The binder covered a patch of helix and loop on an Acinetobacter SinR family protein, where acidic side chains lay beside a largely hydrophobic stretch with accessible backbone.

Target sequence: MAAYSITYDLHKIKNYTRLQEGIDALSGMIWVKPTLSQFIVKTTYTSSQIRDFLKSYVDHDDTIFVAKIDLNDWASYNVEQKLVDPLKTTFF

Starting nanobody (VHH): QLQLVESGGGLVQAGGSLRLSCTASGSADRMGWFRQGPGKEREFVAVIFLLSGSTYYVDSVKGRFTISRDNAKNTLYLQMNSLKSEDTAVYYCAALVGDYVSELYWGKGTRVTVSS

Predicted complex (target, then binder):
Amino acid sequence: MAAYSITYDLHKIKNYTRLQEGIDALSGMIWVKPTLSQFIVKTTYTSSQIRDFLKSYVDHDDTIFVAKIDLNDWASYNVEQKLVDPLKTTFF
Amino acid sequence: QLQLVESGGGLVQAGGSLRLSCTASGSADRMGWFRQGPGKEREFVAVIFLLSGSTYYVDSVKGRFTISRDNAKNTLYLQMNSLKSEDTAVYYCAALVGDYVSELYWGKGTRVTVSS
């Protein structure tokens, strides 16, 4: 399993609920949003597979960017502790 | 505090069927089933989104398992058909309530044993 940051911009018809359903399906309901337009997940999927999976959960004019991240080297500023703590624990 | 109670587990022959139930003490946005086989980590099985009614299943159970909910009874179901020995596990009901982080509430689990 590897950790990924998934960032997005939804345009015009902004169905955030539909995207979150895709994230739940992809991540097995285990994720965190350190910022408003970002999910952090762990999955066995590659970045390309994540992108291809999530394409059916957004509209064609929406933006998705997926990057593999290192949970041993990250930092945050002014992020609530309840959103930072899962990144430090075995829960994630 | 959300409480979840699973039931319906048991011993069943391969090819058989079993229906699991989960009664919740309150509401959640998303509910799902996880399972933990002998010597394995807990794994995701299925989720239902209570508002949209959409469902998603892990590939290994797709076409065999059906997740559903009775809103009037506040009860989540997992219908398991064409059971295989690989489906032997403790099945957990889970409810997710967080908007910015997964806050999962778990039941105690119900055991399913599939014999050949």

All structures and binding outcomes here came from computation, not measurement. Residues were numbered sequentially along each chain, without an antibody scheme. Every mutation was made in the binder, and each variant was compared with the reference, the best design up to that point.

For the p.Ser102Tyr variant, predicted binding strength shrank sharply. Ser102, in CDR3, had hydrogen-bonded to the backbone of target Met29 and Trp31 and rested against Ile30. With tyrosine, no reliable pose emerged, perhaps because a ring could not fit where the two backbones paired.

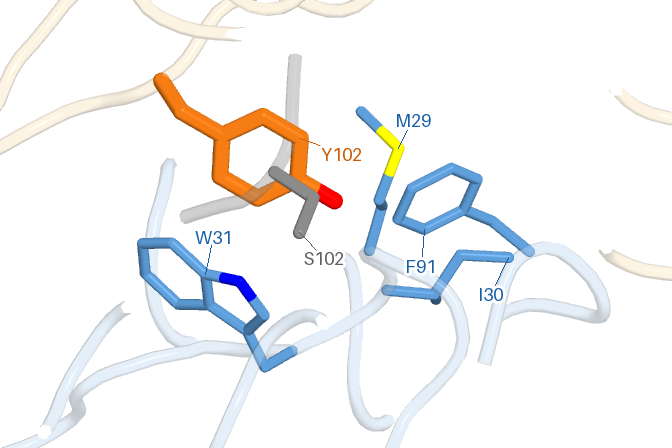
The p.Ser102Tyr variant laid onto the earlier pose, with the old side chain gray, the new one orange, and target Met29, Ile30, Trp31 and Phe91 blue. The close-ups each come from a single predicted structure, whose polar contacts are dashed; the discussion ignores those that don't recur across predictions.

The complex bearing p.Val47Phe was predicted to be looser than the reference. Val47, at the start of CDR2, had leaned on target Met29. The variant could not be placed confidently, suggesting that phenylalanine, although hydrophobic, was too bulky here.

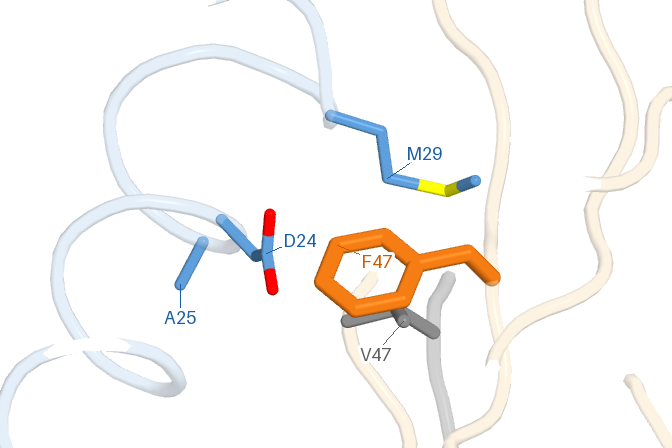
Mutation p.Val47Phe with target Asp24, Ala25 and Met29.

With p.Gly98Lys in place, the modelled binder underperformed the reference. Gly98 in CDR3 had only grazed target Trp31, and the variant's pose was uncertain. So faint a contact explained little; the loop may have needed glycine's backbone freedom.

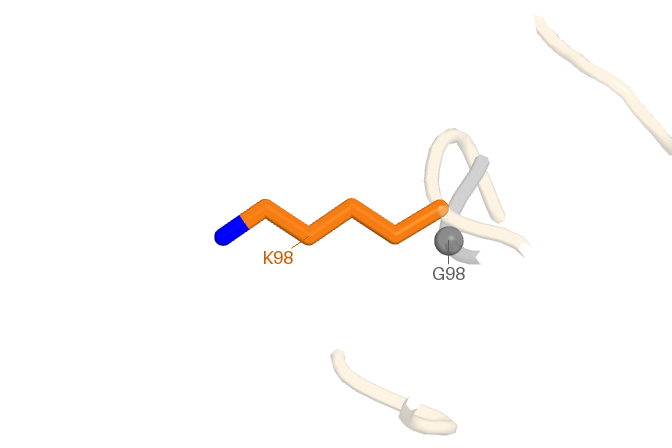
Mutation p.Gly98Lys, with no target residue near enough to draw.

Where p.Arg30Tyr was made, computed affinity fell steeply. Arg30 in CDR1 had formed a salt bridge with target Asp24 and touched Gln20. Neutral tyrosine could not replace that charge pair, a plausible reason why no convincing pose remained.

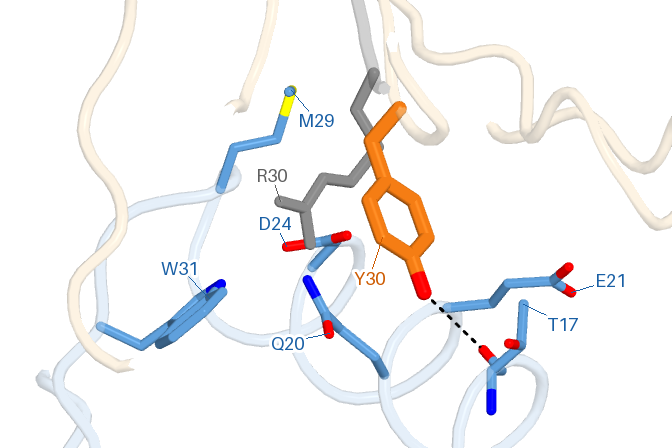
Mutation p.Arg30Tyr with target Gln20, Glu21, Asp24 and their neighbours.

My read on p.Gly98Val was a large loss in predicted affinity. Glycine's light touch on target Trp31 gave way to an unresolved pose. Branched valine restricts the backbone and may have distorted CDR3.

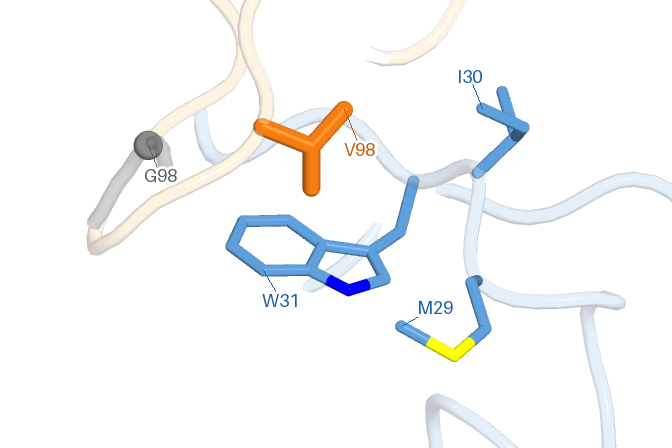
Mutation p.Gly98Val with target Met29, Ile30 and Trp31.

Following p.Val47Ile, the complex showed improved predicted binding. Isoleucine lay against target Met29, just as valine had. Its extra carbon probably filled the space more snugly without the bulk of a phenylalanine ring. This variant became the reference, carrying Ile47 forward.

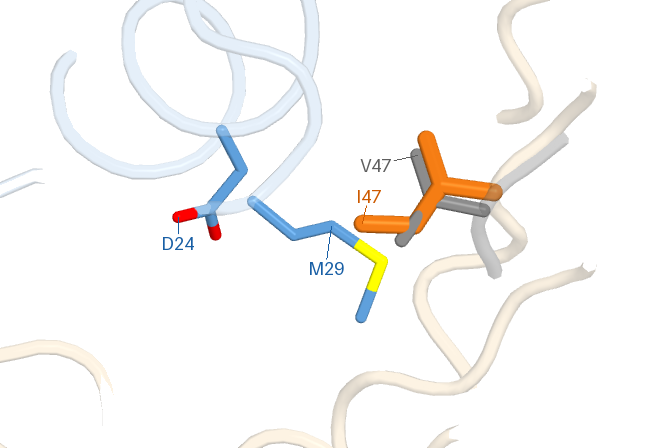
Mutation p.Val47Ile with target Asp24 and Met29.

For the p.Arg30Thr variant, computed binding strength dropped greatly. The salt bridge to target Asp24 vanished, and short, neutral threonine scarcely reached Asp24 or Met29. Binder Phe44 and Leu96 also left target Met29. New contacts with target Gly28 and Trp31 apparently did not compensate.

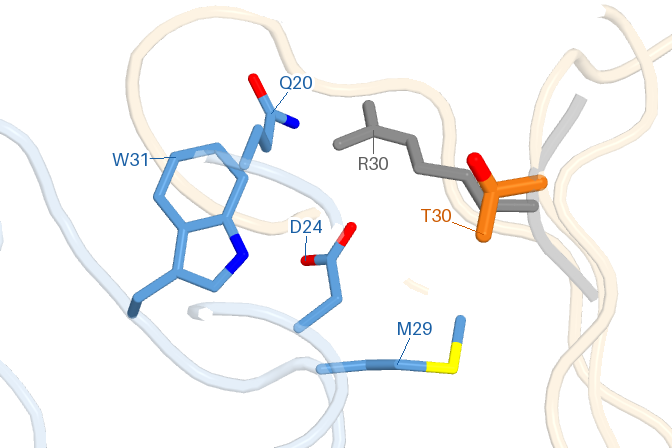
Mutation p.Arg30Thr with target Gln20, Asp24, Met29 and Trp31.

The complex bearing p.Arg30Tyr, now alongside Ile47, was expected to be far looser than the reference. Once more the partner for target Asp24 was removed and no dependable pose appeared. Ile47 evidently did not make the arginine dispensable.

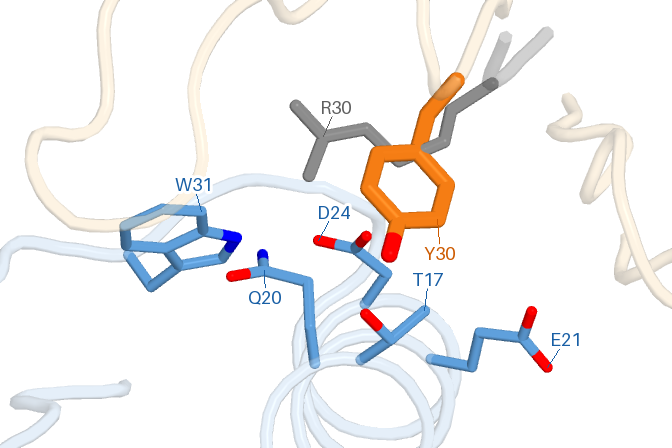
Mutation p.Arg30Tyr with target Thr17, Gln20, Glu21, Asp24 and Trp31.

With p.Phe49Arg in place, the binder was predicted to fall far short of the reference. Phe49 in CDR2 had lain against target Glu21 and Asp24. Arginine formed a salt bridge with Asp24, but the pose shifted. Binder Leu104 and Trp106 reached target Phe91, while binder Phe44, Ser52 and Tyr56 lost contacts with target Met29, Glu21 and Phe53, respectively. The added charge pair seemed not to repay that rearrangement.

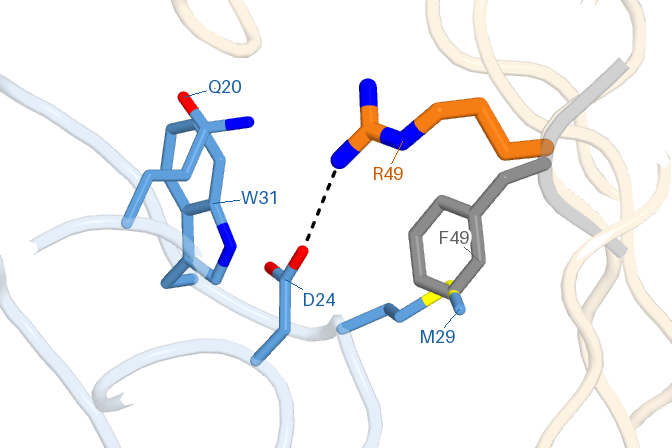
Mutation p.Phe49Arg, the old binder laid onto the new pose, with target Gln20, Asp24, Met29 and Trp31.

Where p.Tyr56Met was made, predicted affinity plunged. Tyr56, at the far end of CDR2, had nestled against target Ala25 and Phe53 and hydrogen-bonded to Tyr45. Methionine offered neither a flat ring nor a hydroxyl, which may explain why its pose was uncertain.

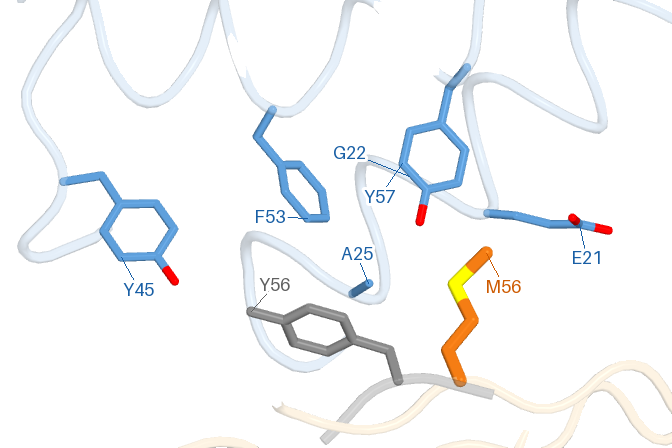
Mutation p.Tyr56Met with target Ala25, Tyr45, Phe53 and their neighbours.

I read p.Ser102Val as a heavy loss in computed affinity. Valine removed the hydroxyl that had bonded to the backbone of target Met29 and Trp31, and no trustworthy pose resulted. Together with the tyrosine result, this suggested a need for both small size and a well-placed hydroxyl.

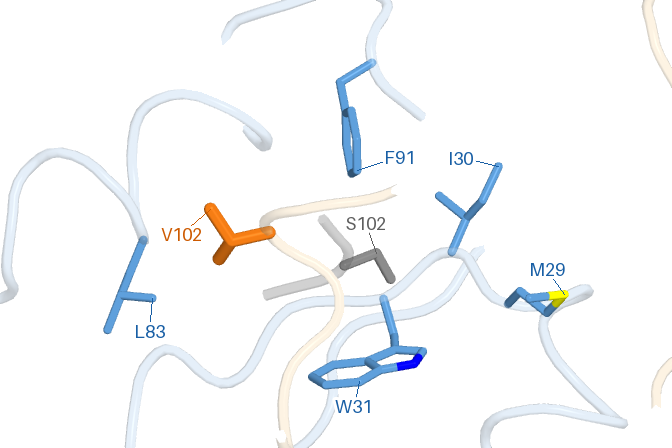
The p.Ser102Val variant laid onto the earlier pose, with target Met29, Ile30, Trp31, Leu83 and Phe91.

Following p.Ala94Phe, modelled binding was severely impaired. Ala94, at the base of CDR3, had just brushed target Met29. Phenylalanine left the complex without a clear pose, possibly by crowding that methionine or the binder residues around it.

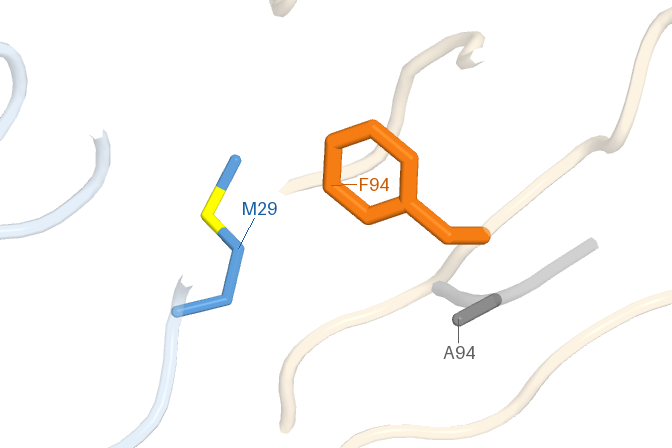
Mutation p.Ala94Phe with target Met29.

For the p.Phe49Ser variant, expected binding strength shrank substantially. Serine still touched target Glu21 and added a hydrogen bond to it, but no longer covered Asp24. Binder Phe44 lost target Met29 and binder Tyr100 lost target Leu83, though binder Val101 gained target Pro86. As with arginine, a new polar bond seemed a poor trade for the ring's broad surface.

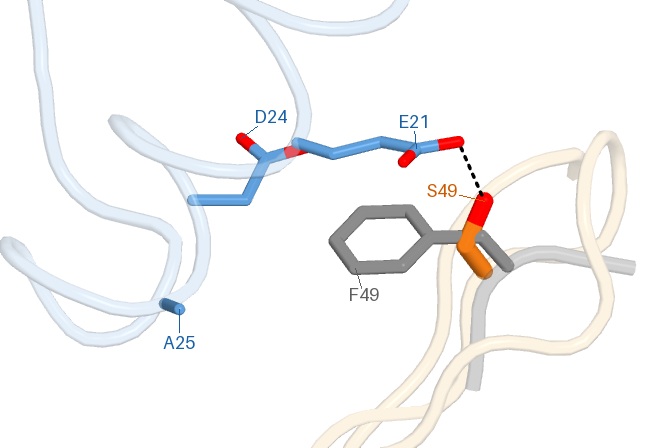
Mutation p.Phe49Ser with target Glu21, Asp24 and Ala25.

The complex bearing p.Asp99Glu was predicted to be tighter than the reference. At this CDR3 position, both acids only skimmed target Trp31 and Lys33, so the contacts did not explain the gain. The longer side chain might have placed its charge more favorably near that lysine. This variant, carrying Ile47 and Glu99, became the reference.

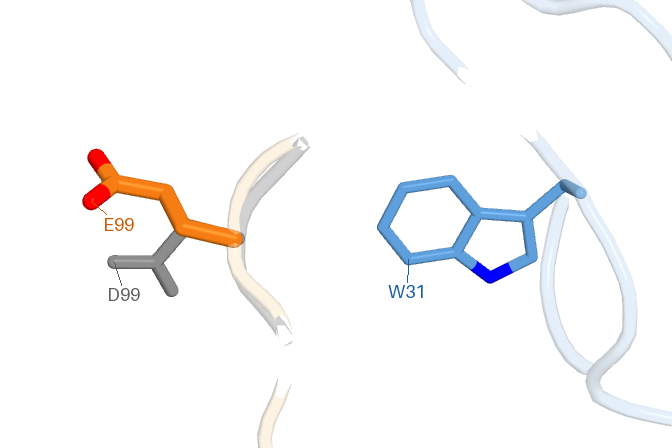
Mutation p.Asp99Glu with target Trp31.

With p.Glu99Trp in place, the binder trailed the reference in predicted affinity. Tryptophan exchanged marginal contacts with target Trp31 and Lys33 for packing against Gln20. Meanwhile binder Tyr100 and Val101 lost target Leu83 and Phe91, respectively. Those losses, or the missing negative charge, may have outweighed the new contact.

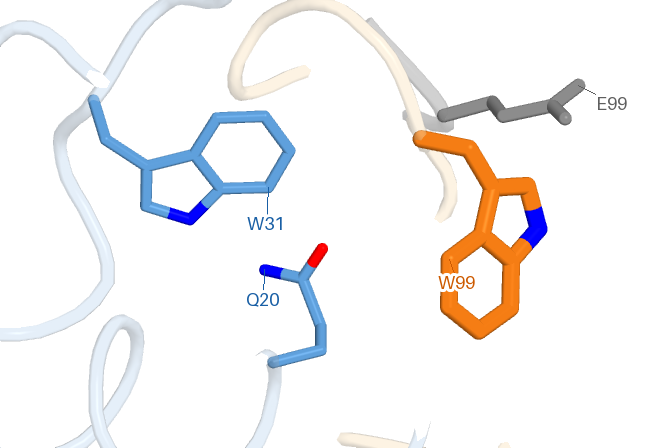
Mutation p.Glu99Trp with target Gln20 and Trp31.

Where p.Gly98Asp was made, modelled affinity dropped sharply. Glycine had hardly met target Trp31, whereas aspartate formed a salt bridge with target Lys82. Binder Arg30 and Ile47 gained contacts, but binder Tyr100 and Val101 again lost target Leu83 and Phe91. Basic, hydrophobic and acidic replacements had all fared worse, pointing to a loop shape that depended on glycine.

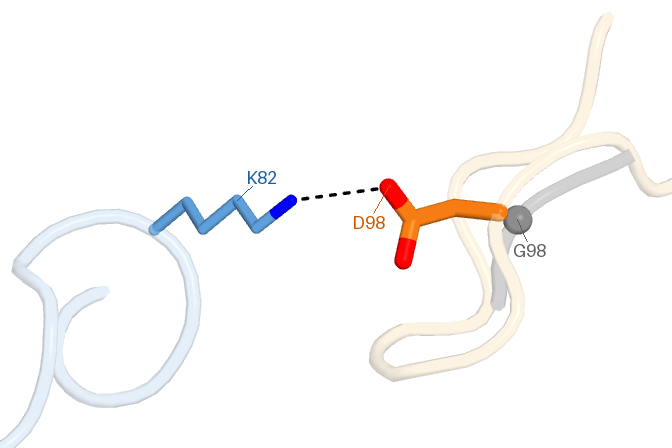
Mutation p.Gly98Asp with target Lys82.

My read on p.Glu103Asp was a major loss in expected affinity. Neither acid at this CDR3 position contacted the target steadily, so the effect was presumably indirect. Binder Tyr56 lost its hydrogen bond to target Tyr45, and packing on target Leu83 and Phe91 diminished, despite new contacts with target Gln20, Asp24 and Pro86. The shorter side chain may have altered how the loop sat.

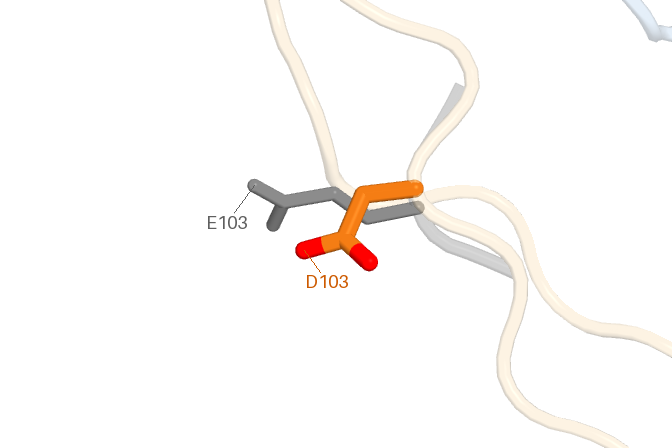
Mutation p.Glu103Asp, with no target residue near enough to draw.

Following p.Arg30Thr, this time with Glu99 present, predicted binding was again greatly impaired. Threonine made only glancing contact with target Asp24 and Met29. Binder Ile47 and Leu104 gained packing, while binder Phe44 lost target Met29 and binder Val101 lost target Phe91. The missing salt bridge remained the simplest explanation for every replacement of this arginine.

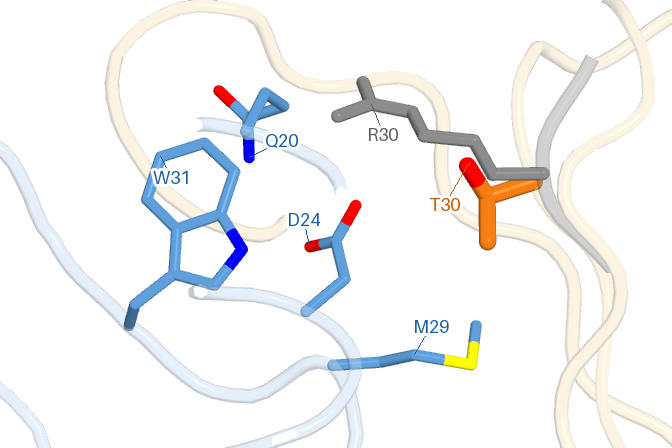
Mutation p.Arg30Thr beside target Gln20, Asp24, Met29 and Trp31.

For the p.Leu96Asn variant, predicted binding strength persisted at about the same level. Leu96 in CDR3 had pressed against target Met29 and Trp31, whereas asparagine hydrogen-bonded to the Met29 backbone. Binder Ile47 and Leu104 picked up target Asp24 and Ile30, respectively, and binder Tyr100 lost target Leu83. The gains and losses apparently balanced, and the reference kept leucine.

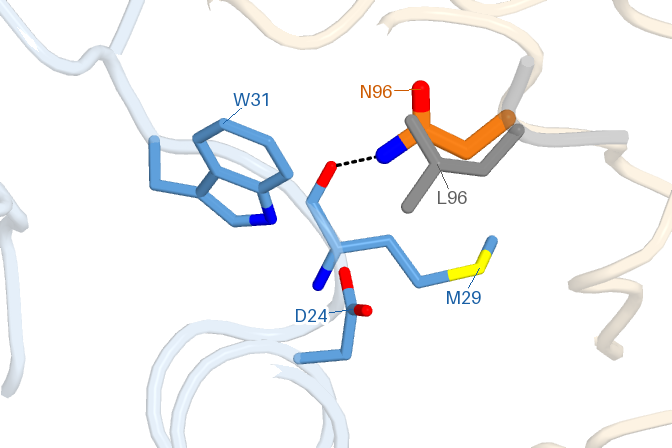
Mutation p.Leu96Asn with target Asp24, Met29 and Trp31.

The best design overall was p.Val47Ile + p.Asp99Glu. It was predicted to bind far better than the starting nanobody, with moderate confidence in the modelled interface.

Final sequence: QLQLVESGGGLVQAGGSLRLSCTASGSADRMGWFRQGPGKEREFVAIIFLLSGSTYYVDSVKGRFTISRDNAKNTLYLQMNSLKSEDTAVYYCAALVGEYVSELYWGKGTRVTVSS

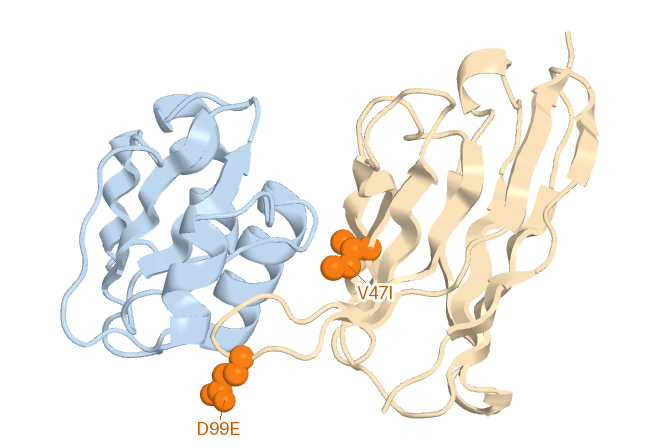
The whole final complex, target pale blue and binder pale orange, with the side chains from p.Val47Ile + p.Asp99Glu as orange spheres.

The predictions favored a binder that surrounded target Met29 with hydrophobic side chains, supplied by Phe34, Phe44, Ile47, Leu96 and Leu104. Isoleucine suited position 47 best of those tried, while position 96 also tolerated a hydrogen-bonding asparagine. Against the acidic helix, they favored binder Arg30 paired with target Asp24 and an aromatic ring at binder position 49, with binder Tyr56 offering both ring and hydroxyl nearby. In CDR3, they favored glycine at 98, glutamate at 99 and 103, and a small serine at 102 bonded to the target backbone. Binder Tyr100 and Val101 were never varied, but their packing on target Leu83 and Phe91 was often lost in poorer variants.

The changes to avoid, by these predictions, were large rings at binder positions 47, 94, 99 and 102, replacement of Arg30, Tyr56 or Ser102, and shortening of Glu103. New salt bridges or hydrogen bonds were also disfavored when they came at the cost of the binder's Phe49 ring or its Gly98.